Researcher: The target is a PadR family transcription regulator from Halobacterium: MSGETQSYPELPVSPRAVLPAFQMLSAPQRDTFVAVLQLVDDGTPPSGMRVVSRVERLGQPSSQQTIYRALSELQEYGYLRQFDGEGRAQQYVPTRNGVAAFWSAREMEARAVLS

The starting binder is a nanobody: QVQLQESGGGLVAAGGSLRLSCAASGNVFLIYEMGWYRQAPGKERELVASIDIEGSTNYADSVKGRFTISRDNAKNTVYLAMASLKPEDTAVYYCAALTARGLLRNYRKPGQFDYWGQGTQVTVSS

Structure prediction before any mutation:
Amino acid sequence: MSGETQSYPELPVSPRAVLPAFQMLSAPQRDTFVAVLQLVDDGTPPSGMRVVSRVERLGQPSSQQTIYRALSELQEYGYLRQFDGEGRAQQYVPTRNGVAAFWSAREMEARAVLS
Amino acid sequence: QVQLQESGGGLVAAGGSLRLSCAASGNVFLIYEMGWYRQAPGKERELVASIDIEGSTNYADSVKGRFTISRDNAKNTVYLAMASLKPEDTAVYYCAALTARGLLRNYRKPGQFDYWGQGTQVTVSS
Repeated sequence: MSGETQSYPELPVSPRAVLPAFQMLSAPQRDTFVAVLQLVDDGTPPSGMRVVSRVERLGQPSSQQTIYRALSELQEYGYLRQFDGEGRAQQYVPTRNGVAAFWSAREMEARAVLS
Repeated sequence: QVQLQESGGGLVAAGGSLRLSCAASGNVFLIYEMGWYRQAPGKERELVASIDIEGSTNYADSVKGRFTISRDNAKNTVYLAMASLKPEDTAVYYCAALTARGLLRNYRKPGQFDYWGQGTQVTVSS
């Protein structure tokens, strides 16, 4: 027997947005995604070269080739999309599900520490 | 960082049509989703239609089949084509936008748009 008497939570993500947990990403993938988020929070369009520069500023020994591979992989996983805004510049915009996965991982870590 | 300007409202007879426009300016390359809300006197503001950057749409049940939302990414403009208008559609119509920064900072408030227009009046006479 199913218990269906309460309201359902938010609808599940789209079928194309099933993505690996943030903690399961490689270190370059996590660093690259965080660099994109930092640029978004700054209001700076996340072009590939700006992402490379931001990751390099963090002191990680990731090559430009490694960072562009991570950008491609994050798109395949559903964490990022390329956005063709005005001016023809390609930008790596985080998806709704990618942001949710990032925050879920941070909440999970905080809960583990506090419990 | 984003300004929204609605236009196209007015007075129209029942059964008529109107087309609303909302132009975004400012830091528009960060806009992830746009939509239309409406508020009739004495009622709460309600979603009418929304469209995300990939063109996926969502409509309130009360307007399905009569209203069409569309987006011109080159002009950073969202449109609401309203047909078969009824007196119940009388309201102030507001344009709204969700930016990528808003998504990141407001993840705990799902469905929250972070920029709003000033509204345009639509009045449908019987």

Where do they meet?

Modeller: The target site spans helix residues Leu37, Val40, Asp41, Arg96, Val99, Trp103 and Glu107, strand residues Arg81, Phe83, Val93 and Pro94, and the Gly43 to Pro46 loop. Numbering is sequential along each chain, not by an antibody scheme. All structures and binding outcomes here are computed, not measured.

Researcher: The first step is Leu30Tyr/Ile31Asn/Arg101Tyr. In CDR1, Leu30 has no stable contact and Ile31 grazes target Phe83; in CDR3, Arg101 salt-bridges target Asp41 and hydrogen-bonds to its backbone. Does the variant retain, exceed or fall short of the starting binding?

Modeller: It is predicted to fall far short. The pose moves, Tyr30 meets target Phe83 and Val93, Asn31 loses contact, and Tyr101 merely rests against Asp41. Losing the charge pair may contribute, but the edits are not separated.

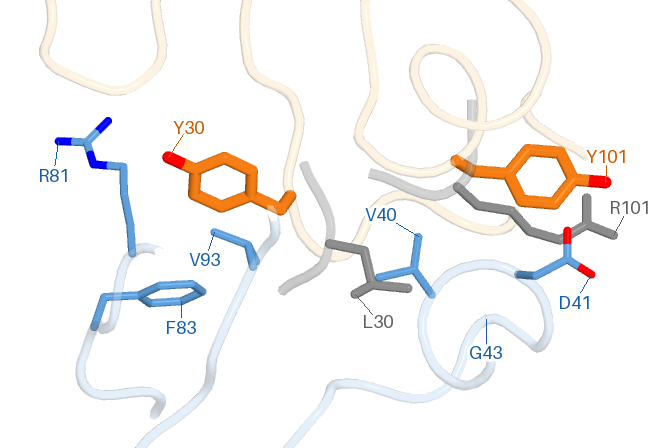
Leu30Tyr and Arg101Tyr near target Asp41, Phe83 and Val93, with old side chains gray, new ones orange and target residues blue. The close-ups each come from a single predicted structure, whose polar contacts are dashed; some don't hold up in repeat predictions, and the text doesn't count them.

Researcher: CDR3's Leu104 lies against target Leu37 and Trp103, and its backbone hydrogen-bonds to Trp103. Is binding diminished with Leu104Gly?

Modeller: Yes, predicted binding is greatly diminished, and no reliable pose emerges. Glycine probably both empties a hydrophobic patch and loosens the backbone that makes the hydrogen bond.

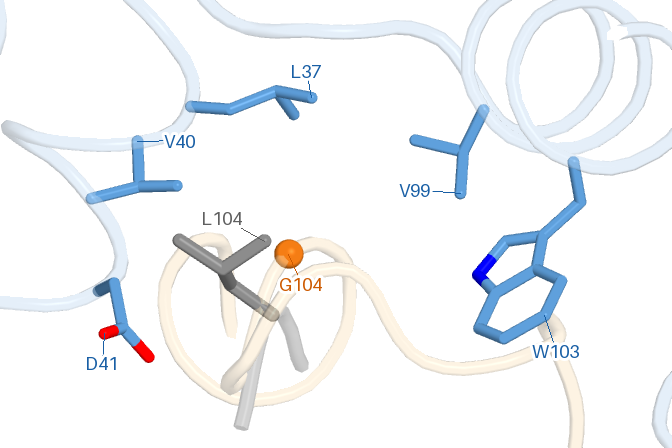
Leu104Gly beside target Leu37, Val99 and Trp103.

Researcher: CDR1's Tyr32 skims target Val93 through Arg96, CDR2's Glu54 salt-bridges target Arg81, and Arg101 pairs with Asp41. Is binding worse or better with Tyr32Thr/Glu54Ala/Arg101Tyr?

Modeller: Much worse, in the prediction. The binder repositions, with Thr32 against Val93, Ala54 against Arg81 and Tyr101 against Asp41. Both salt bridges disappear, and the added packing apparently cannot compensate.

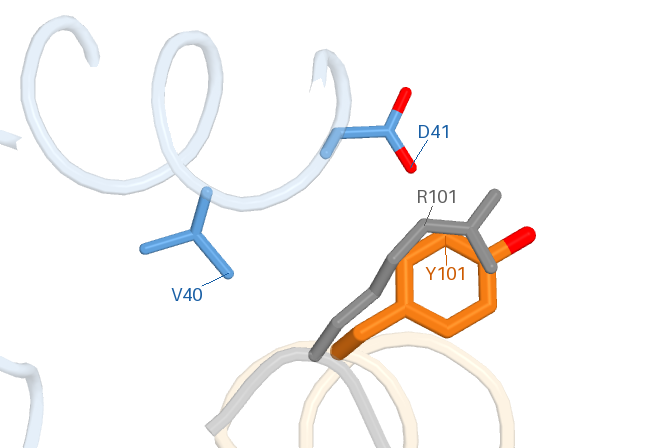
Arg101Tyr beside target Val40 and Asp41.

Researcher: Tyr32Gly/Arg101Tyr/Tyr107Val revisits two of those positions and adds CDR3's Tyr107, which touches target Trp103 and hydrogen-bonds to Glu107. Does the binder attach better?

Modeller: No, it is predicted to attach far less well. Without a dependable pose, contacts cannot apportion the blame. The starting design remains the current lead.

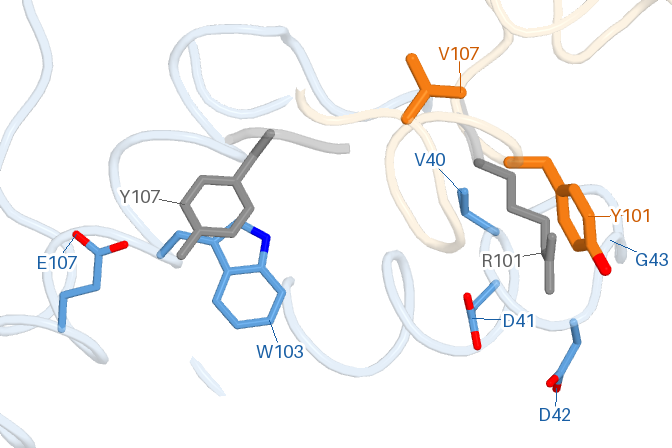
Tyr107Val and Arg101Tyr laid onto the earlier pose, near target Asp41, Trp103 and Glu107.

Researcher: CDR3's Asp114 has no lasting target contact. How does Asp114Glu alter recognition?

Modeller: Predicted recognition improves, making this the current lead. Glu114 also stays off the target, but the pose adjusts: binder Tyr32 settles against target Val93, and binder Pro110 leaves target Glu10. The longer side chain may act indirectly; its own contacts offer no explanation.

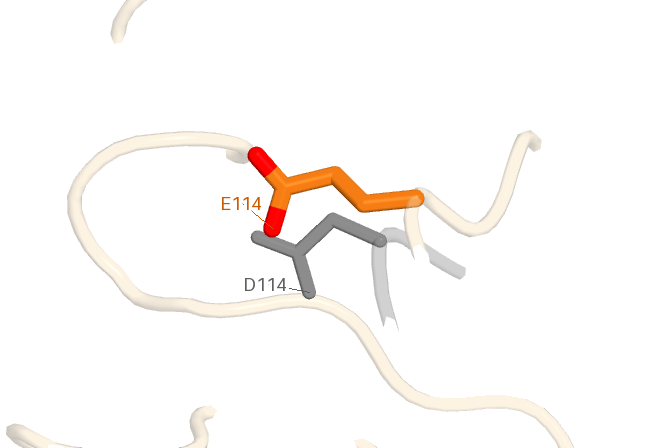
Asp114Glu, with no target residue close enough to draw.

Researcher: Tyr32 now rests on target Val93 and hydrogen-bonds to the Arg96 backbone. Does Tyr32Asp retain, exceed or fall short of the current lead's binding?

Modeller: It falls short in the prediction. Asp32 gains a salt bridge to Arg96, and binder Phe29 reaches target Phe83, but binder Leu30 leaves Val93. Here the charge pair seems insufficient to replace the lost packing and hydrogen bond.

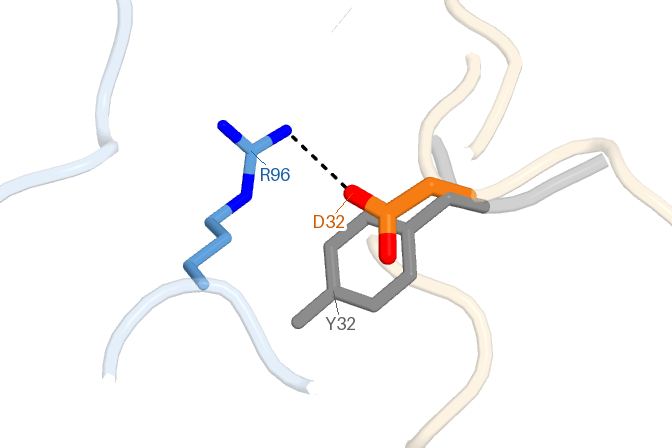
Tyr32Asp near target Arg96, with the old binder laid onto the new pose.

Researcher: In the current lead, Leu30 leans on target Val93. Does Leu30Thr diminish binding?

Modeller: No, predicted binding is about the same, and the edit is not kept. Thr30 makes no consistent contact, suggesting that leucine's packing here contributes little.

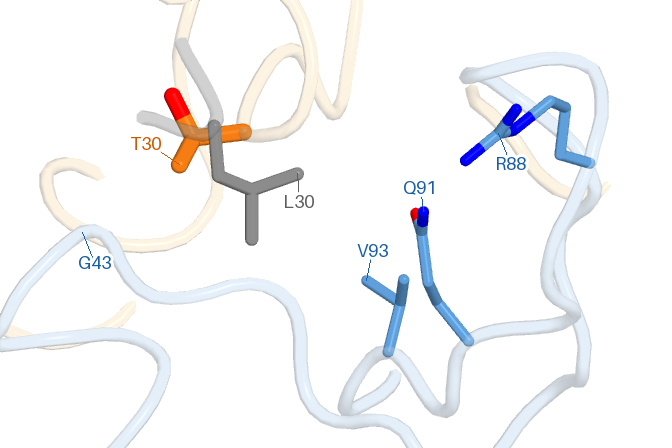
Leu30Thr near target Gln91 and Val93.

Researcher: Arg101 still holds target Asp41 by a salt bridge and a bond to its backbone. Is binding worse or better with Arg101Tyr alone?

Modeller: Worse, as modelled. The ring lies against target Val40 and Asp41 in a shifted pose, but both polar interactions vanish. A positive hydrogen-bond donor probably suits this acidic spot better.

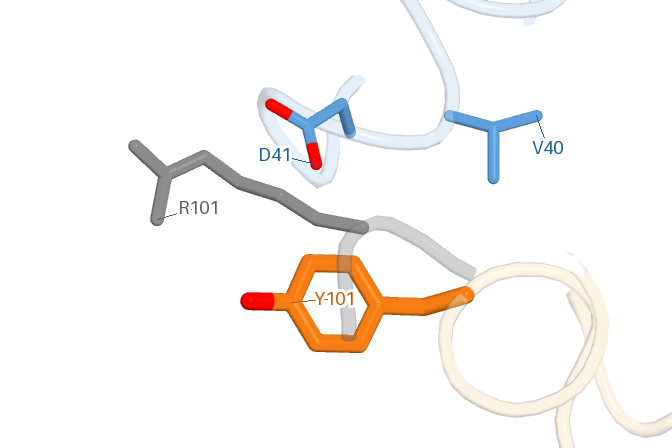
Arg101Tyr beside target Val40 and Asp41.

Researcher: Binder Leu30 touches target Val93, CDR1's Glu33 salt-bridges Arg96, and Tyr107 rests on Trp103. After Leu30Trp/Glu33Asp/Tyr107Met, does the binder attach better?

Modeller: No, computed attachment is far weaker. Trp30 meets target Gln91 and Val93, Asp33 keeps the bridge, and Met107 meets Val99, Ala100 and Trp103. However, the binder moves and its Leu103 leaves Val99. The overall fit may suffer, though no single edit can be blamed.

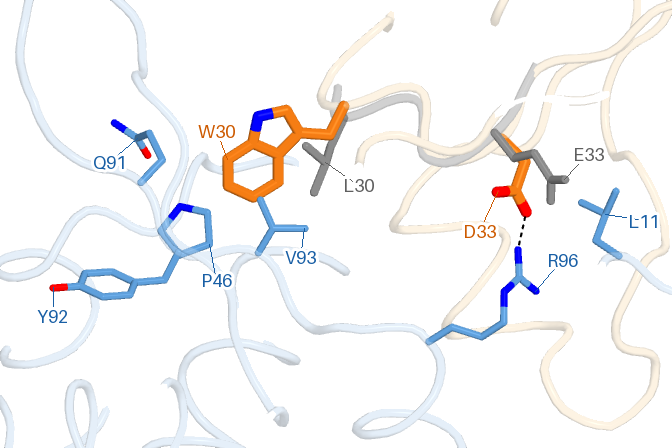
Leu30Trp and Glu33Asp near target Gln91, Val93 and Arg96, with the old binder laid onto the new pose.

Researcher: Tyr32 contacts target Val93 and the Arg96 backbone, while CDR3's Leu98 and Ala100 only brush Arg96 and Val40, respectively. How does Tyr32Asp/Leu98Ala/Ala100Ile alter recognition?

Modeller: Recognition is predicted to improve, and all three edits enter the current lead. Asp32 salt-bridges Arg96, Ala98 sits clear, and Ile100 nestles against target Pro94, Arg96 and Val99. In the new pose, binder Val28 and Phe29 gain target Phe83, while CDR2 loses some packing. Since Tyr32Asp alone is unfavorable, its companions evidently matter, perhaps through isoleucine's added hydrophobic surface.

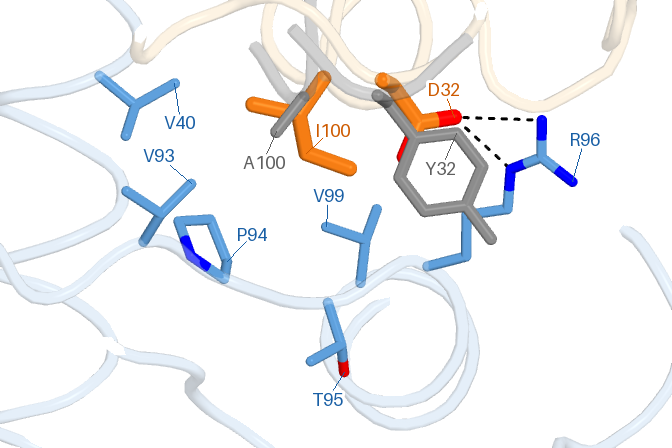
Tyr32Asp and Ala100Ile near target Pro94, Arg96 and Val99, with the old binder laid onto the new pose.

Researcher: With Ile100 against target Pro94, Arg96 and Val99, does Ile100Tyr retain, exceed or fall short of that binding?

Modeller: It is expected to fall far short. Tyr100 meets Val93 and Pro94, bonding to the latter's backbone, but leaves Arg96 and Val99. Binder Leu104 loses its packing with Trp103, and Arg105 its bond to the Asp41 backbone. The larger ring probably displaces CDR3.

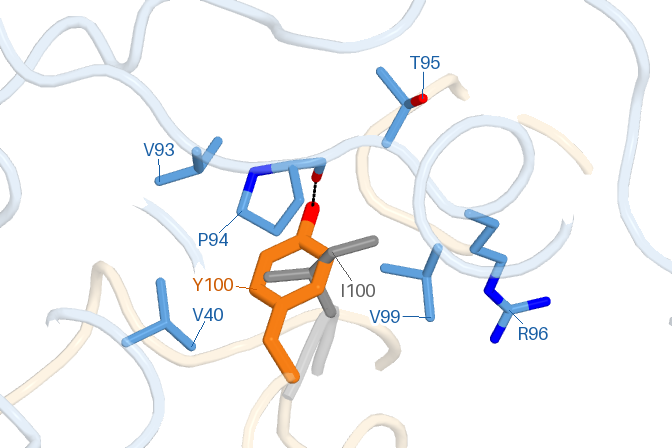
Ile100Tyr among target Val93, Pro94, Arg96 and Val99.

Researcher: CDR3's Gly111 makes no regular contact with the target. Is binding diminished with Gly111Lys?

Modeller: No, predicted binding is enhanced, and this becomes the current lead. The pose changes, but Lys111 finds no stable partner, so contacts do not explain the gain. Replacing flexible glycine might steady the loop.

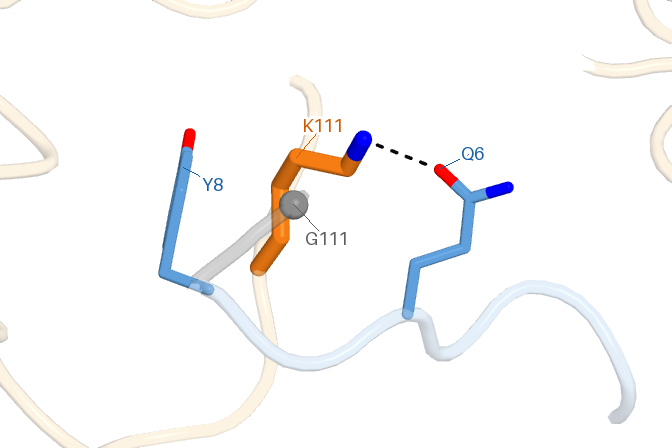
Gly111Lys near target Gln6 and Tyr8, with the old binder laid onto the new pose.

Researcher: Lys111 has no partner on the target, then. Is binding worse or better with Lys111Tyr?

Modeller: Neither; it is predicted to be about unchanged, so lysine stays. Tyr111 touches target Pro9 and hydrogen-bonds to Arg96, while binder Asp52 and Leu103 lose some packing. These changes may cancel, and positive charge seems unnecessary here.

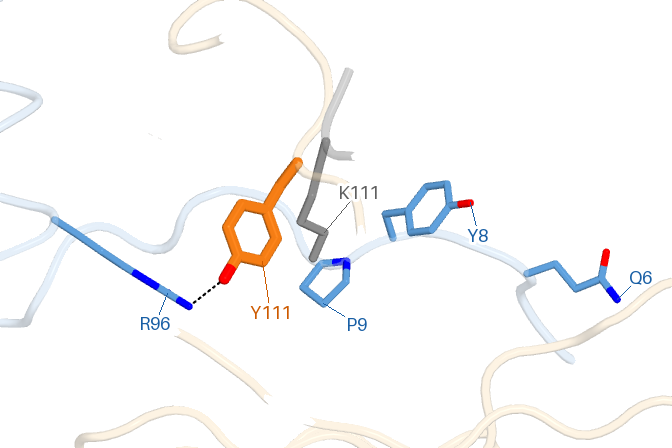
Lys111Tyr near target Tyr8, Pro9 and Arg96.

Researcher: Neighbouring Pro110 also lacks a persistent contact. After Pro110Asn, does the binder attach better?

Modeller: No, modelled attachment is about as before, and proline stays. The pose moves and Asn110 just grazes target Gln6, suggesting a peripheral position.

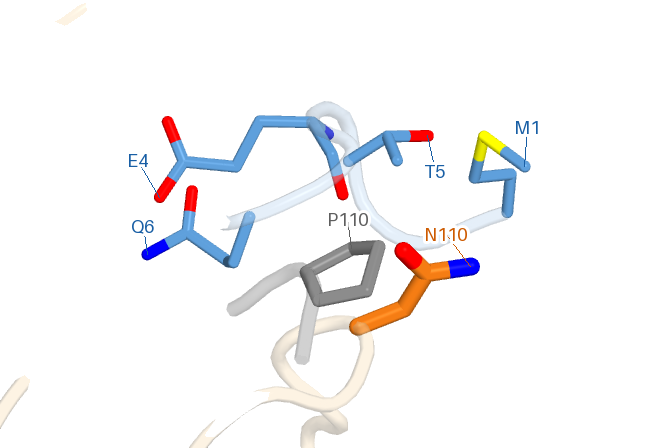
Pro110Asn near target Glu4, Thr5 and Gln6.

Researcher: CDR1's Val28 sits on target Phe83, Leu30 brushes Val40, and CDR2's Ser50 has no settled contact. How does Val28Ile/Leu30Arg/Ser50His alter recognition?

Modeller: Predicted recognition worsens sharply. Ile28 comes away, Arg30 lies on target Phe83 and Val93, and His50 reaches Pro12. Binder Phe29 loses Phe83 and Val93, and Asn27 loses its bond to the target's Gly43 backbone. Rearranging CDR1 may cost more than new salt bridges to target Arg81 return, though the edits' shares are unknown.

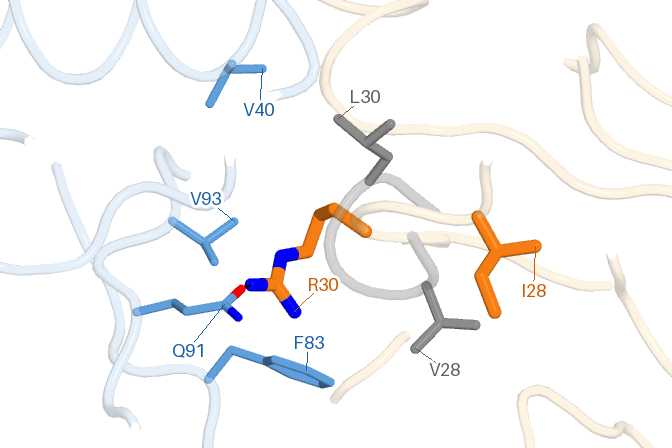
Leu30Arg and Val28Ile near target Val40, Phe83 and Val93.

Researcher: CDR3's Arg105 salt-bridges target Asp41 and hydrogen-bonds to its backbone. Does Arg105Tyr retain, exceed or fall short of the current lead's binding?

Modeller: Computed binding falls short. Tyr105 hydrogen-bonds to Asp41 and binder Arg101 takes over the salt bridge, while Ile100 slips off target Arg96. A neutral donor seems an incomplete substitute, even with help from another arginine.

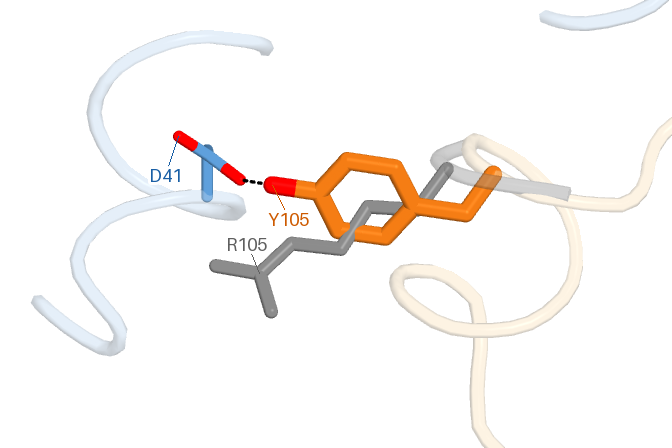
Arg105Tyr beside target Asp41.

Researcher: Leu30 makes only glancing contact with target Val40. Is binding diminished with Leu30Phe?

Modeller: Yes, greatly diminished in the prediction. Phe30 covers target Val40, Gly43, Thr44 and Pro46, but binder Phe29 loses Gly43 and Thr44, and Val28 loses Phe83. The ring probably crowds out its neighbours. That fits the tolerance of small threonine and the poor showing of combinations with tyrosine, tryptophan or arginine here.

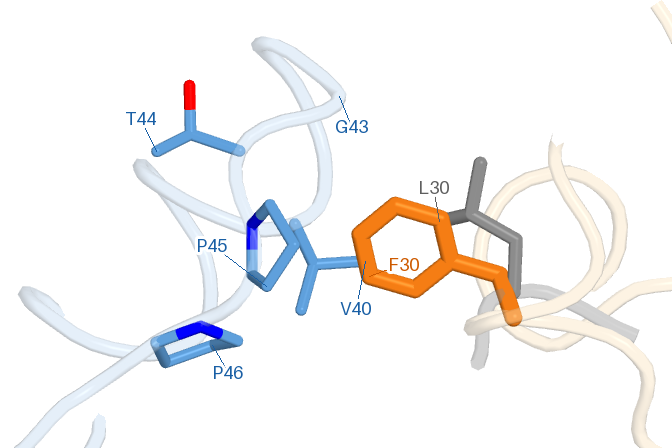
Leu30Phe near target Val40, Gly43, Thr44 and Pro46.

Researcher: Which design is best overall?

Modeller: The one carrying Tyr32Asp/Leu98Ala/Ala100Ile/Gly111Lys/Asp114Glu, which has a confidently modelled interface and is predicted to bind far better than the start. Its sequence is: QVQLQESGGGLVAAGGSLRLSCAASGNVFLIDEMGWYRQAPGKERELVASIDIEGSTNYADSVKGRFTISRDNAKNTVYLAMASLKPEDTAVYYCAAATIRGLLRNYRKPKQFEYWGQGTQVTVSS

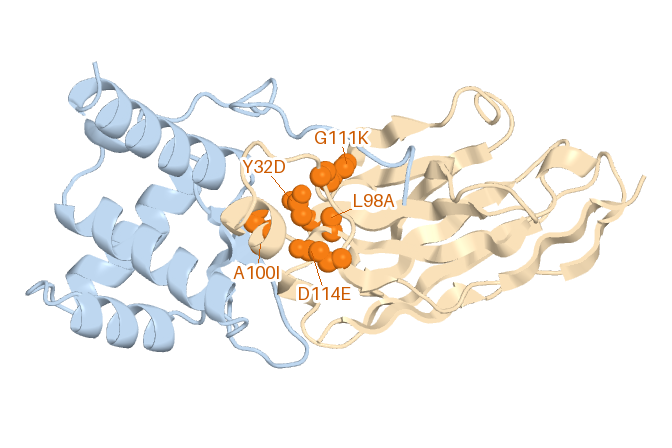
The whole final complex, with the target pale blue, the binder pale orange and side chains that differ from the start as orange spheres.

Researcher: What does this target want from a binder?

Modeller: The predictions favor hydrophobic packing flanked by charge pairs. Binder Phe29 spans the target's Gly43 to Pro46 loop, Phe83 and Val93, with Val28 alongside. Binder Ile100, Leu103, Leu104 and Tyr107 cover the surface around target Leu37, Pro94, Val99 and Trp103. Acidic binder residues 32, 33 and 52 surround target Arg96, although Asp32 is favored only alongside the edits at 98 and 100. Arginines at binder positions 101 and 105 suit target Asp41, and binder Arg108 pairs with target Glu107.

They disfavor glycine at binder position 104, tyrosine at 100, 101 or 105, and extra bulk at 30. Away from direct contact, they prefer glutamate to aspartate at 114, and lysine or tyrosine to glycine at 111. Above all, they favor side chains that fit together, since one residue's new contacts can come at its neighbours' expense.